The target is acylphosphatase.

Target sequence: MEKVRLTAFVHGHVQGVGFRWWTTSQARELKLAGSASNLSDGRVCVVAEGPQTQCEELLRRLKENPSSYRRPGHVDTVIEQWGEPRDVEGFVER

Starting antibody Fv, numbered sequentially along each chain: VH: EVQLVESGGGLVQPGRSLRLSCTASGFTFSNDFMDWVRQAPGKGLEWVAEIRGKGSYHHTEYAESVKGRFTISRDDSKSIVYLQMNSLRTEDTALYYCTREDAGASYSPDYEYDIVWGKGTTVTVSS VL: DIQMTQSPSSVSASVGDRVTITCRASQSVILFLNWYQQKPGKAPKLLIYKASSLQSGVPSRFSGSGSGTDFTLTISSLQPEDFASYFCQQLYPLPLTFGGGTKVEME

Backbone model:
Amino acid sequence: MEKVRLTAFVHGHVQGVGFRWWTTSQARELKLAGSASNLSDGRVCVVAEGPQTQCEELLRRLKENPSSYRRPGHVDTVIEQWGEPRDVEGFVER
Amino acid sequence: EVQLVESGGGLVQPGRSLRLSCTASGFTFSNDFMDWVRQAPGKGLEWVAEIRGKGSYHHTEYAESVKGRFTISRDDSKSIVYLQMNSLRTEDTALYYCTREDAGASYSPDYEYDIVWGKGTTVTVSS
Amino acid sequence: DIQMTQSPSSVSASVGDRVTITCRASQSVILFLNWYQQKPGKAPKLLIYKASSLQSGVPSRFSGSGSGTDFTLTISSLQPEDFASYFCQQLYPLPLTFGGGTKVEME
């Protein structure tokens, strides 16, 4: 089974509002490994590894406006990159 | 301390309009979920509408049963949430609750979560 | 929409009894489940949030467990003030949905 790695940089009002915890909960439900991390410039970096379909669904939920999953804060823009998995385990908030 | 007081309920005929207010005290509006939830006589609770805080650009969502007829709005400077109910039907008869949920605390295990309900205001839609 | 099926609809119990109430979601709600207590003519009061976290000021005889689709509220030793109705609410996707409630009555 081929896995992919999604790296998504999320811009908006996304720090201090519960966004990383929300993202972690979504990713765990989708059985994805990775992390959600605050960056010093106010962005959140979301890394997700797993089947392409599940990574694409997480990305769709990050981009969805309005969010049907009660995503906190406000997402202005998501810039994604796709790459090779590094075989991380679990999904953690950083 | 957060308190919510609903008002504006009453008896109205089908097809008419009514505006409910939910006055909040004990906090400054920030990044929160403000919802209306109703309970028809002898029935379970039904979510009606949600409006999010300024950090979510006051985004709104509606239950399918009220979409197009009801409008939720908020005035952050007055700490009031409104529910404008147009084209009322007998099935809209219910006790209407306002709720406040701190959106930041909703998704953080490190913060103490809370959700507060008002006591409700009764809407009766009858000929 | 996620249907919340709550059981039992009522329970007759005595002070000191252990009471168990369950909610089942038709789809996973992860941990986004609250439990409430409501007495007649009063606003609902939050007991448990995120499936198992006890709200400040709620006695430790109340506990919540479960994740995904199956959730349980337990009152370990019923007290006179616990005769009330209890219901669950899922807060994962919209529309928010509620269990049908459980009335806990004095036997």

All structures and binding effects described here are computed predictions, not experimental findings.

Introducing heavy Phe33 to Glu, heavy Arg52 to Gln and heavy Tyr57 to Ser into the starting design sharply decreases its predicted affinity. In the original, heavy Phe33 lies against target Arg70, heavy Tyr57 rests on target His74, and heavy Arg52 only grazes the surface. The variant cannot be placed on the target reliably, so its contacts are unknown. Losing both aromatic rings is a plausible cause, though the mutations cannot be separated. The starting design remains the template.

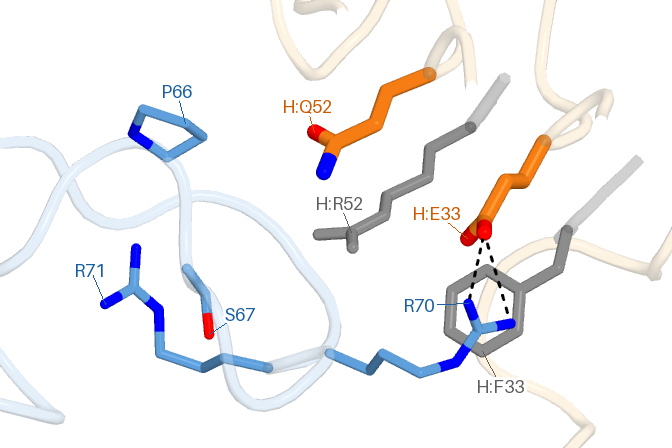
Heavy Arg52 to Gln and Phe33 to Glu, with old side chains in gray, new ones in orange, and target Pro66, Ser67, Arg70 and Arg71 in blue. Each close-up shows one of several predicted models, with close polar atoms joined by dashes; the discussion ignores those that don't recur across predictions.

Within the binder, combining heavy Ala103 to Phe, light Ile30 to Gly and light Pro93 to Lys increases predicted affinity. In CDR-H3, the alanine hardly reaches the target, whereas phenylalanine meets target Trp21 and Pro72, both good partners for a ring. Light Lys93 keeps the proline's contact with target Tyr69 and adds Ser68. Light Gly30 gives up packing on target Ser25 and Glu29, and heavy Tyr107 loses contacts around target Trp21. The new packing may outweigh these losses, and all three mutations enter the template.

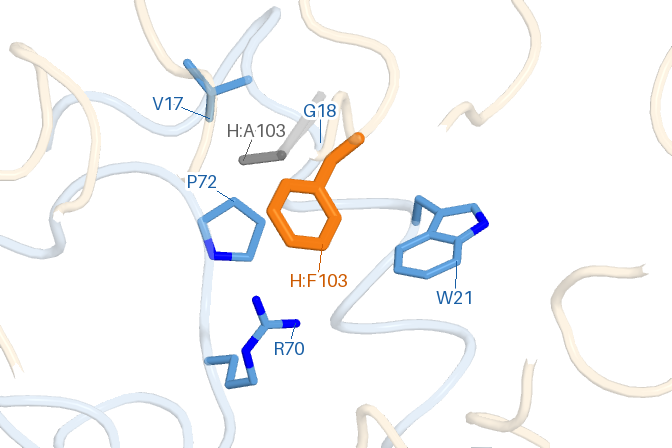
Heavy Ala103 to Phe near target Trp21, Arg70 and Pro72, with the old binder laid onto the new pose.

For binding to the target, heavy Ser108 to Tyr is predicted to be inconsequential. Neither side chain makes a lasting target contact from this CDR-H3 position, so the added ring seems to have nothing to work against. Some contacts rearrange elsewhere without net benefit, and the template keeps serine.

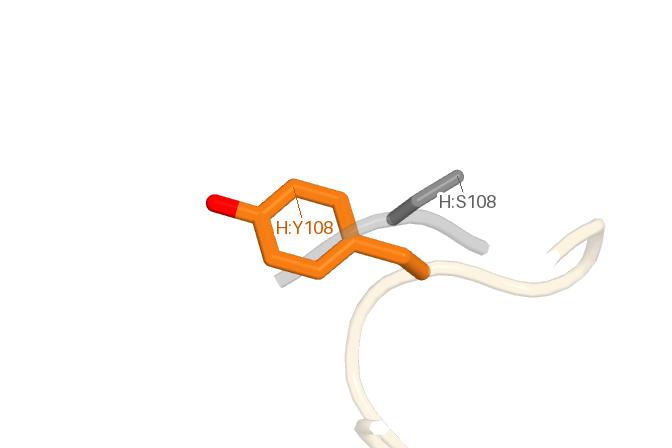
Heavy Ser108 to Tyr, with no target residue close enough to be drawn.

On a quick look, heavy Asn31 to Tyr seems to hurt predicted binding. This CDR-H1 asparagine sits against target Val17, and tyrosine keeps that contact while reaching target His13. However, heavy Phe103 comes off target Pro72, and heavy Tyr113 off target Trp21. I suspect the local gain costs better packing in CDR-H3. The mutation is dropped.

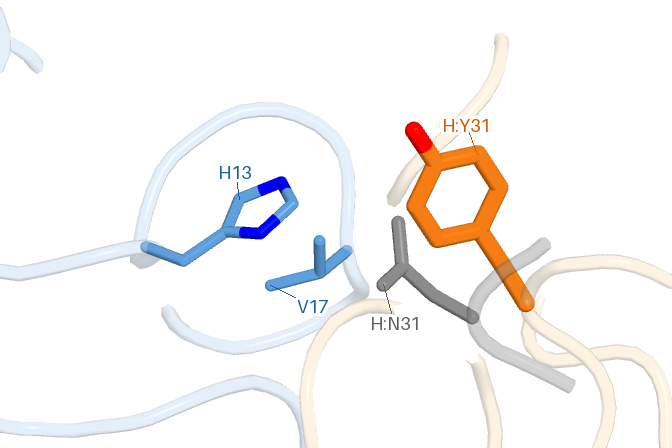
Heavy Asn31 to Tyr beside target His13 and Val17.

Introducing light Phe32 to Leu increases the binder's predicted affinity. The CDR-L1 phenylalanine touches Trp21, Ser25 and Gln26 on a target helix, and leucine retains Trp21 and Ser25. Across the interface, heavy Gly55 gains a main-chain hydrogen bond with target His74. The smaller hydrophobic residue may let this version of the Fv settle better, but the local contacts alone do not explain the gain. Leucine joins the template.

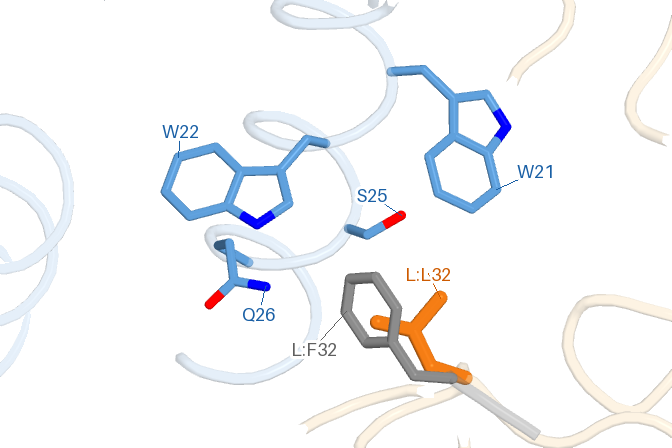
Light Phe32 to Leu with target Trp21, Trp22, Ser25 and Gln26.

Within the binder, the combination of heavy Asn31 to Phe, light Leu32 to Ser and light Tyr92 to Phe decreases predicted affinity. Heavy Phe31 contacts target His13 and Val17, as tyrosine did there. Light Ser32 largely withdraws from the target helix. In CDR-L3, light Phe92 still lies against target Glu29 and Tyr69 but lacks the hydroxyl for hydrogen bonds to Glu29 and Arg61. Any of these could contribute, and new CDR-H3 hydrogen bonds apparently fail to compensate. The template stands.

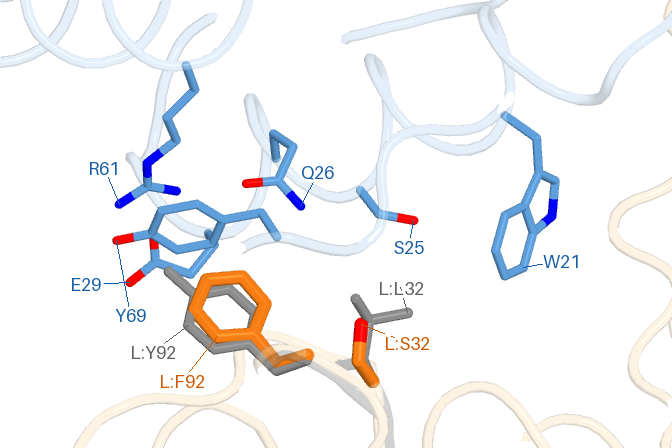
Light Tyr92 to Phe and Leu32 to Ser near target Trp21, Ser25, Glu29, Arg61 and Tyr69.

For target binding, heavy Gly55 to Asp is computed to make little difference. The CDR-H2 glycine's main-chain hydrogen bond with target His74 gives way to a hydrogen bond to target His13 and packing against His13 and Val17. Heavy Tyr107 also engages target Gly16 and Val17, while light Leu32 leaves target Ser25. It looks like an even trade, and the template is unchanged.

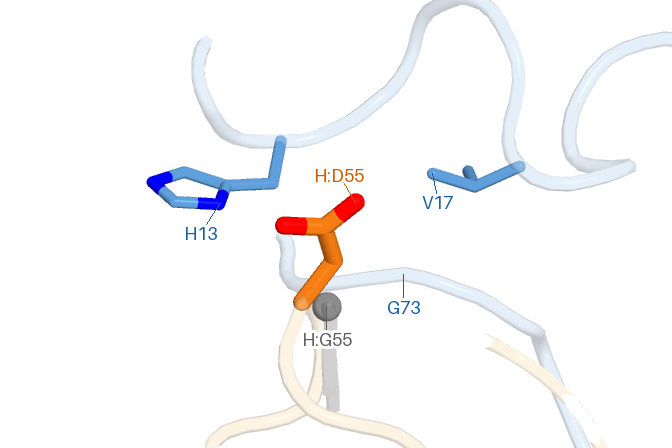
Heavy Gly55 to Asp with target His13, Val17 and Gly73.

At first pass, heavy Tyr57 to Leu, heavy Ser106 to Gln and light Tyr92 to Ala together seem to hurt modelled binding. Heavy Leu57 still reaches target His74. Heavy Gln106 moves onto target Trp21, abandoning the serine's hydrogen bonds to the target backbone at Val17 and Gly18. Light Ala92 cannot bond to target Glu29 or Arg61 and only brushes Tyr69. The whole pose shifts, perhaps because those anchors are gone, and the variant is set aside.

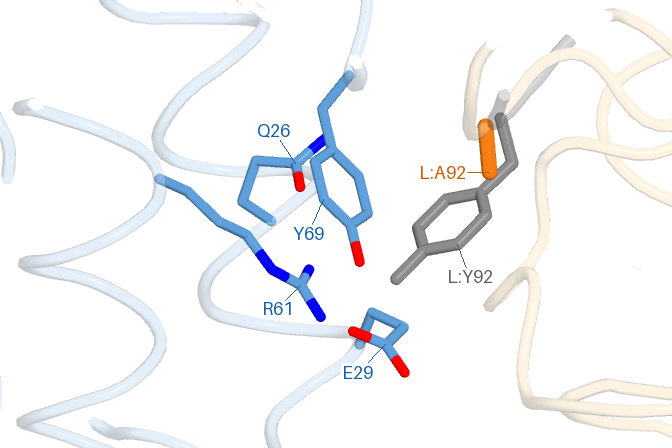
Light Tyr92 to Ala with target Gln26, Glu29, Arg61 and Tyr69.

Introducing heavy Phe33 to Trp, heavy Gly55 to Asp and heavy Ser108 to Tyr greatly increases predicted affinity. Heavy Trp33 sits on target Arg70 and Pro72, as phenylalanine did, but an indole offers a broader, more electron-rich face to an arginine. Heavy Asp55 leans on target Val17, and heavy Tyr108 just skims target Gly16. The latter two mutations were each neutral alone, which suggests a role for the tryptophan, but it is never tested alone and the three may cooperate. All are carried into the template.

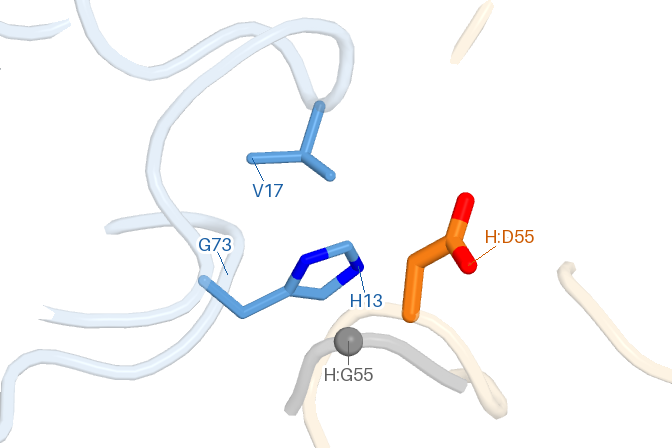
Heavy Gly55 to Asp in this variant, beside target His13, Val17 and Gly73.

Within this template, changing light Leu32 back to Phe slightly increases predicted affinity. Leucine by now touches only target Trp21, while the ring spans both Trp21 and Ser25. Since the opposite swap was favored earlier, the preferred size probably depends on how the rest of the Fv sits against the helix. Phenylalanine is kept.

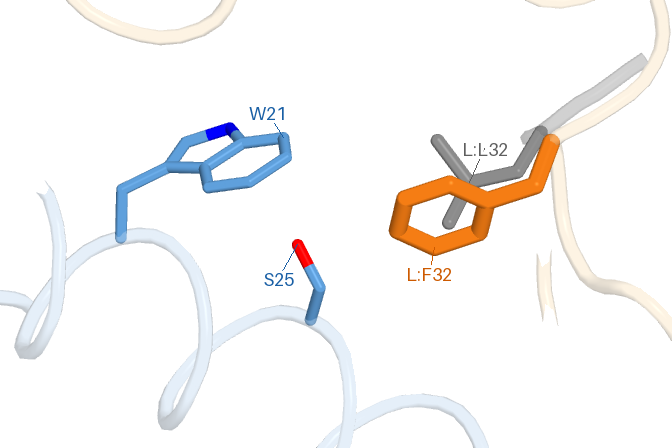
Light Leu32 to Phe with target Trp21 and Ser25.

For binding to the target, heavy Asp55 to Tyr, heavy Tyr57 to Thr and light Leu96 to Ala are together predicted to be very harmful. Heavy Tyr55 adds target His13 to its Val17 contact, while heavy Thr57 loses His13 and holds only target His74. Light Ala96 is too short to reach target Arg70, and heavy Arg52 slips off that arginine too. Stripping the packing around it is a likely cost, though not an isolated one. None of these mutations is retained.

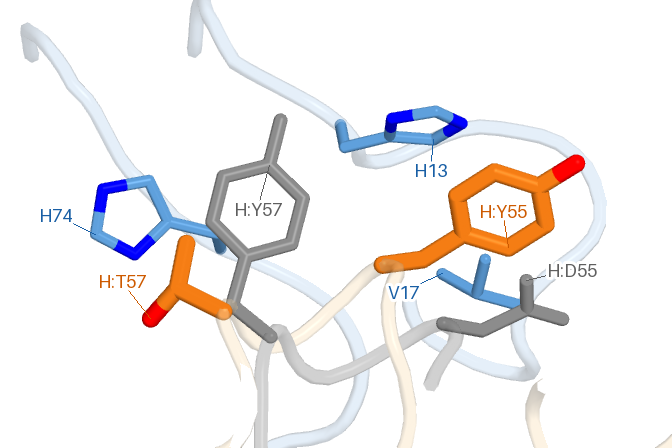
Heavy Asp55 to Tyr and Tyr57 to Thr with target His13, Val17 and His74.

A quick look at light Lys93 to Trp suggests that it hurts predicted binding badly. The indole keeps the lysine's contact with target Tyr69 and adds Ser68, so little looks amiss locally. Farther away, heavy Phe103 loses target Trp21 and Pro72, and heavy Arg52 loses target Arg70. Accommodating so large a group in CDR-L3 may disturb the heavy chain's fit. Lysine stays.

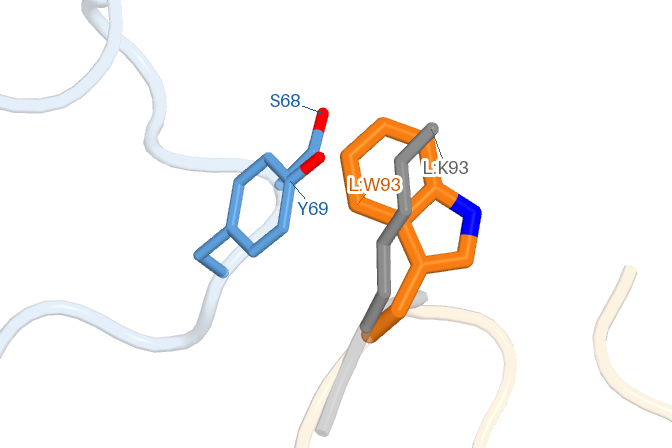
Light Lys93 to Trp beside target Ser68 and Tyr69.

Introducing heavy Arg52 to Tyr, light Gly30 to His and light Lys93 to Tyr leaves predicted affinity about unchanged. Heavy Tyr52 forfeits the hydrogen bond to the backbone of target Ser67 and most of the contact with Arg70. Light His30 exchanges a backbone hydrogen bond to target Glu29 for packing along Ser25, Arg28 and Glu29. Light Tyr93 touches target Ser68 and Tyr69, so a ring there is tolerable in this company. Gains and losses may cancel, and the template stays as it is.

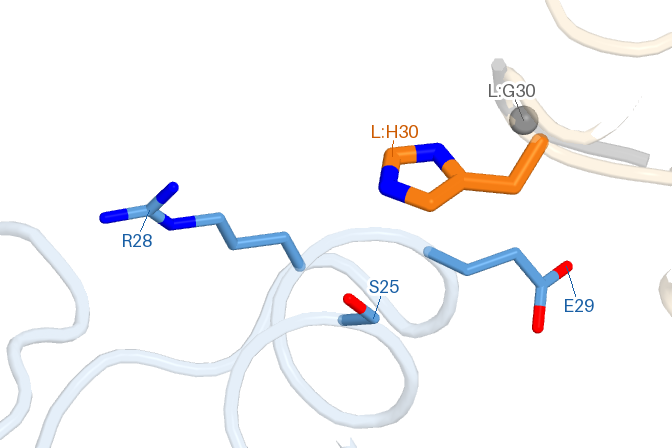
Light Gly30 to His with target Ser25, Arg28 and Glu29.

Within the binder, the light Ser28 to His mutation decreases predicted affinity. Both residues hydrogen-bond to target Glu29 from CDR-L1, and histidine also presses against it. Yet heavy Phe103 again leaves target Trp21 and Pro72, and heavy Arg52 leaves target Arg70. As with tryptophan at light 93, extra bulk on the light chain may be paid for on the heavy chain. The template keeps serine.

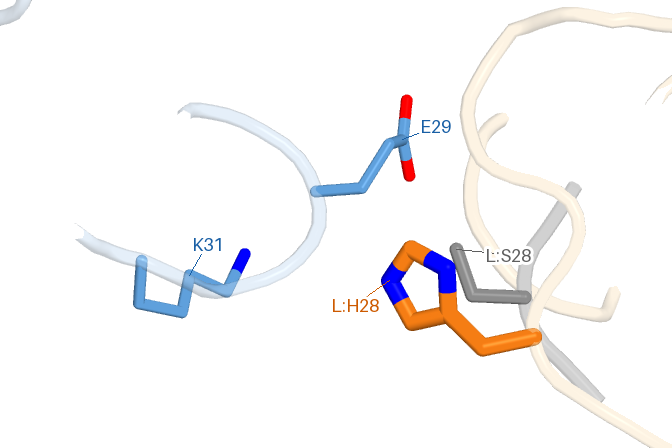
Light Ser28 to His near target Glu29 and Lys31.

For target binding, the set of heavy Arg52 to Ser, light Ser28 to Asn and light Lys93 to Ser is predicted to be slightly harmful. Light Asn28 preserves the hydrogen bond to target Glu29, and light Ser93 still touches target Tyr69. Heavy Ser52 no longer reaches target Ser67 or Arg70, which is the most visible loss and may account for the small penalty. The variant is not adopted.

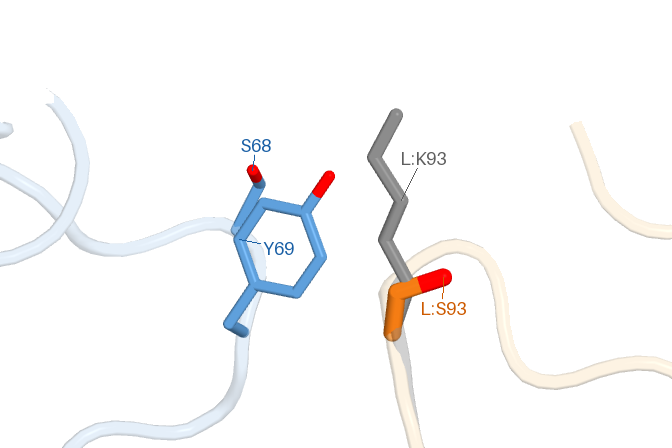
Light Lys93 to Ser with target Ser68 and Tyr69.

At a glance, heavy Glu50 to Lys, heavy Ser56 to Thr and light Val29 to Tyr seem to hurt modelled binding severely. Heavy Glu50 forms a salt bridge with target Arg70, and lysine puts a positive charge beside that arginine instead. Heavy Thr56 stays against target Gly73 but loses the hydrogen bond to its backbone, while light 29 scarcely meets the target in either form. Charge repulsion is the most natural explanation, although it is not tested separately. The template is retained.

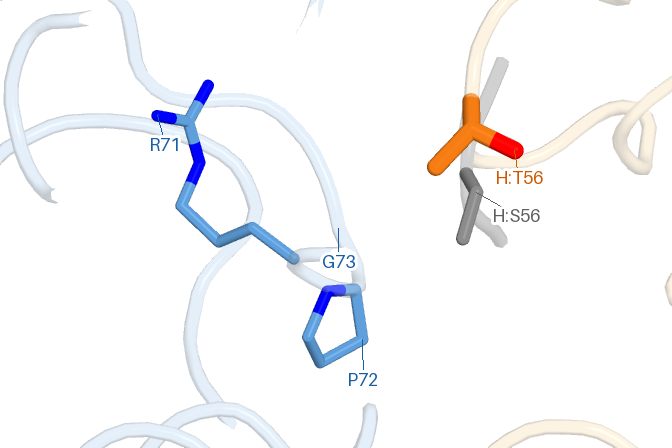
Heavy Ser56 to Thr with target Arg71, Pro72 and Gly73.

The best design overall carries heavy Trp33, Asp55, Phe103 and Tyr108 with light Gly30 and Lys93. It is predicted to bind far better than the start, and its interface is modelled with confidence.

Final sequence: VH: EVQLVESGGGLVQPGRSLRLSCTASGFTFSNDWMDWVRQAPGKGLEWVAEIRGKDSYHHTEYAESVKGRFTISRDDSKSIVYLQMNSLRTEDTALYYCTREDFGASYYPDYEYDIVWGKGTTVTVSS VL: DIQMTQSPSSVSASVGDRVTITCRASQSVGLFLNWYQQKPGKAPKLLIYKASSLQSGVPSRFSGSGSGTDFTLTISSLQPEDFASYFCQQLYKLPLTFGGGTKVEME

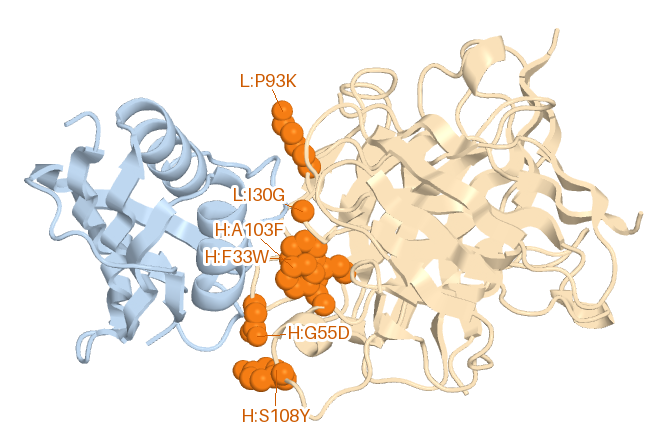
The final complex, with the target in pale blue, the binder in pale orange and side chains that differ from the start as orange spheres.

The predictions favor a binder that encloses target Arg70, with acids at heavy 50 and 101 for salt bridges, a broad aromatic at heavy 33, and leucines at light 94 and 96. Heavy Arg52 adds to that enclosure but appears more replaceable. Nearby, they favor rings at heavy 103 for target Trp21 and Pro72, at heavy 107 for target Val17 and Trp21, and at heavy 57 for target His13 and His74. On the light chain, they prefer a hydrophobic residue at 32 against the target helix, and tyrosine at 92 to cover target Tyr69 and hydrogen-bond to Arg61. Several of these preferences rest on grouped mutations or on contacts alone.

The changes to avoid are a positive charge at heavy 50, loss of packing around target Arg70, aromatics at heavy 31, histidine at light 28 and tryptophan at light 93. In these models, an extra contact at the rim is a poor bargain when it comes with dislodging heavy Phe103.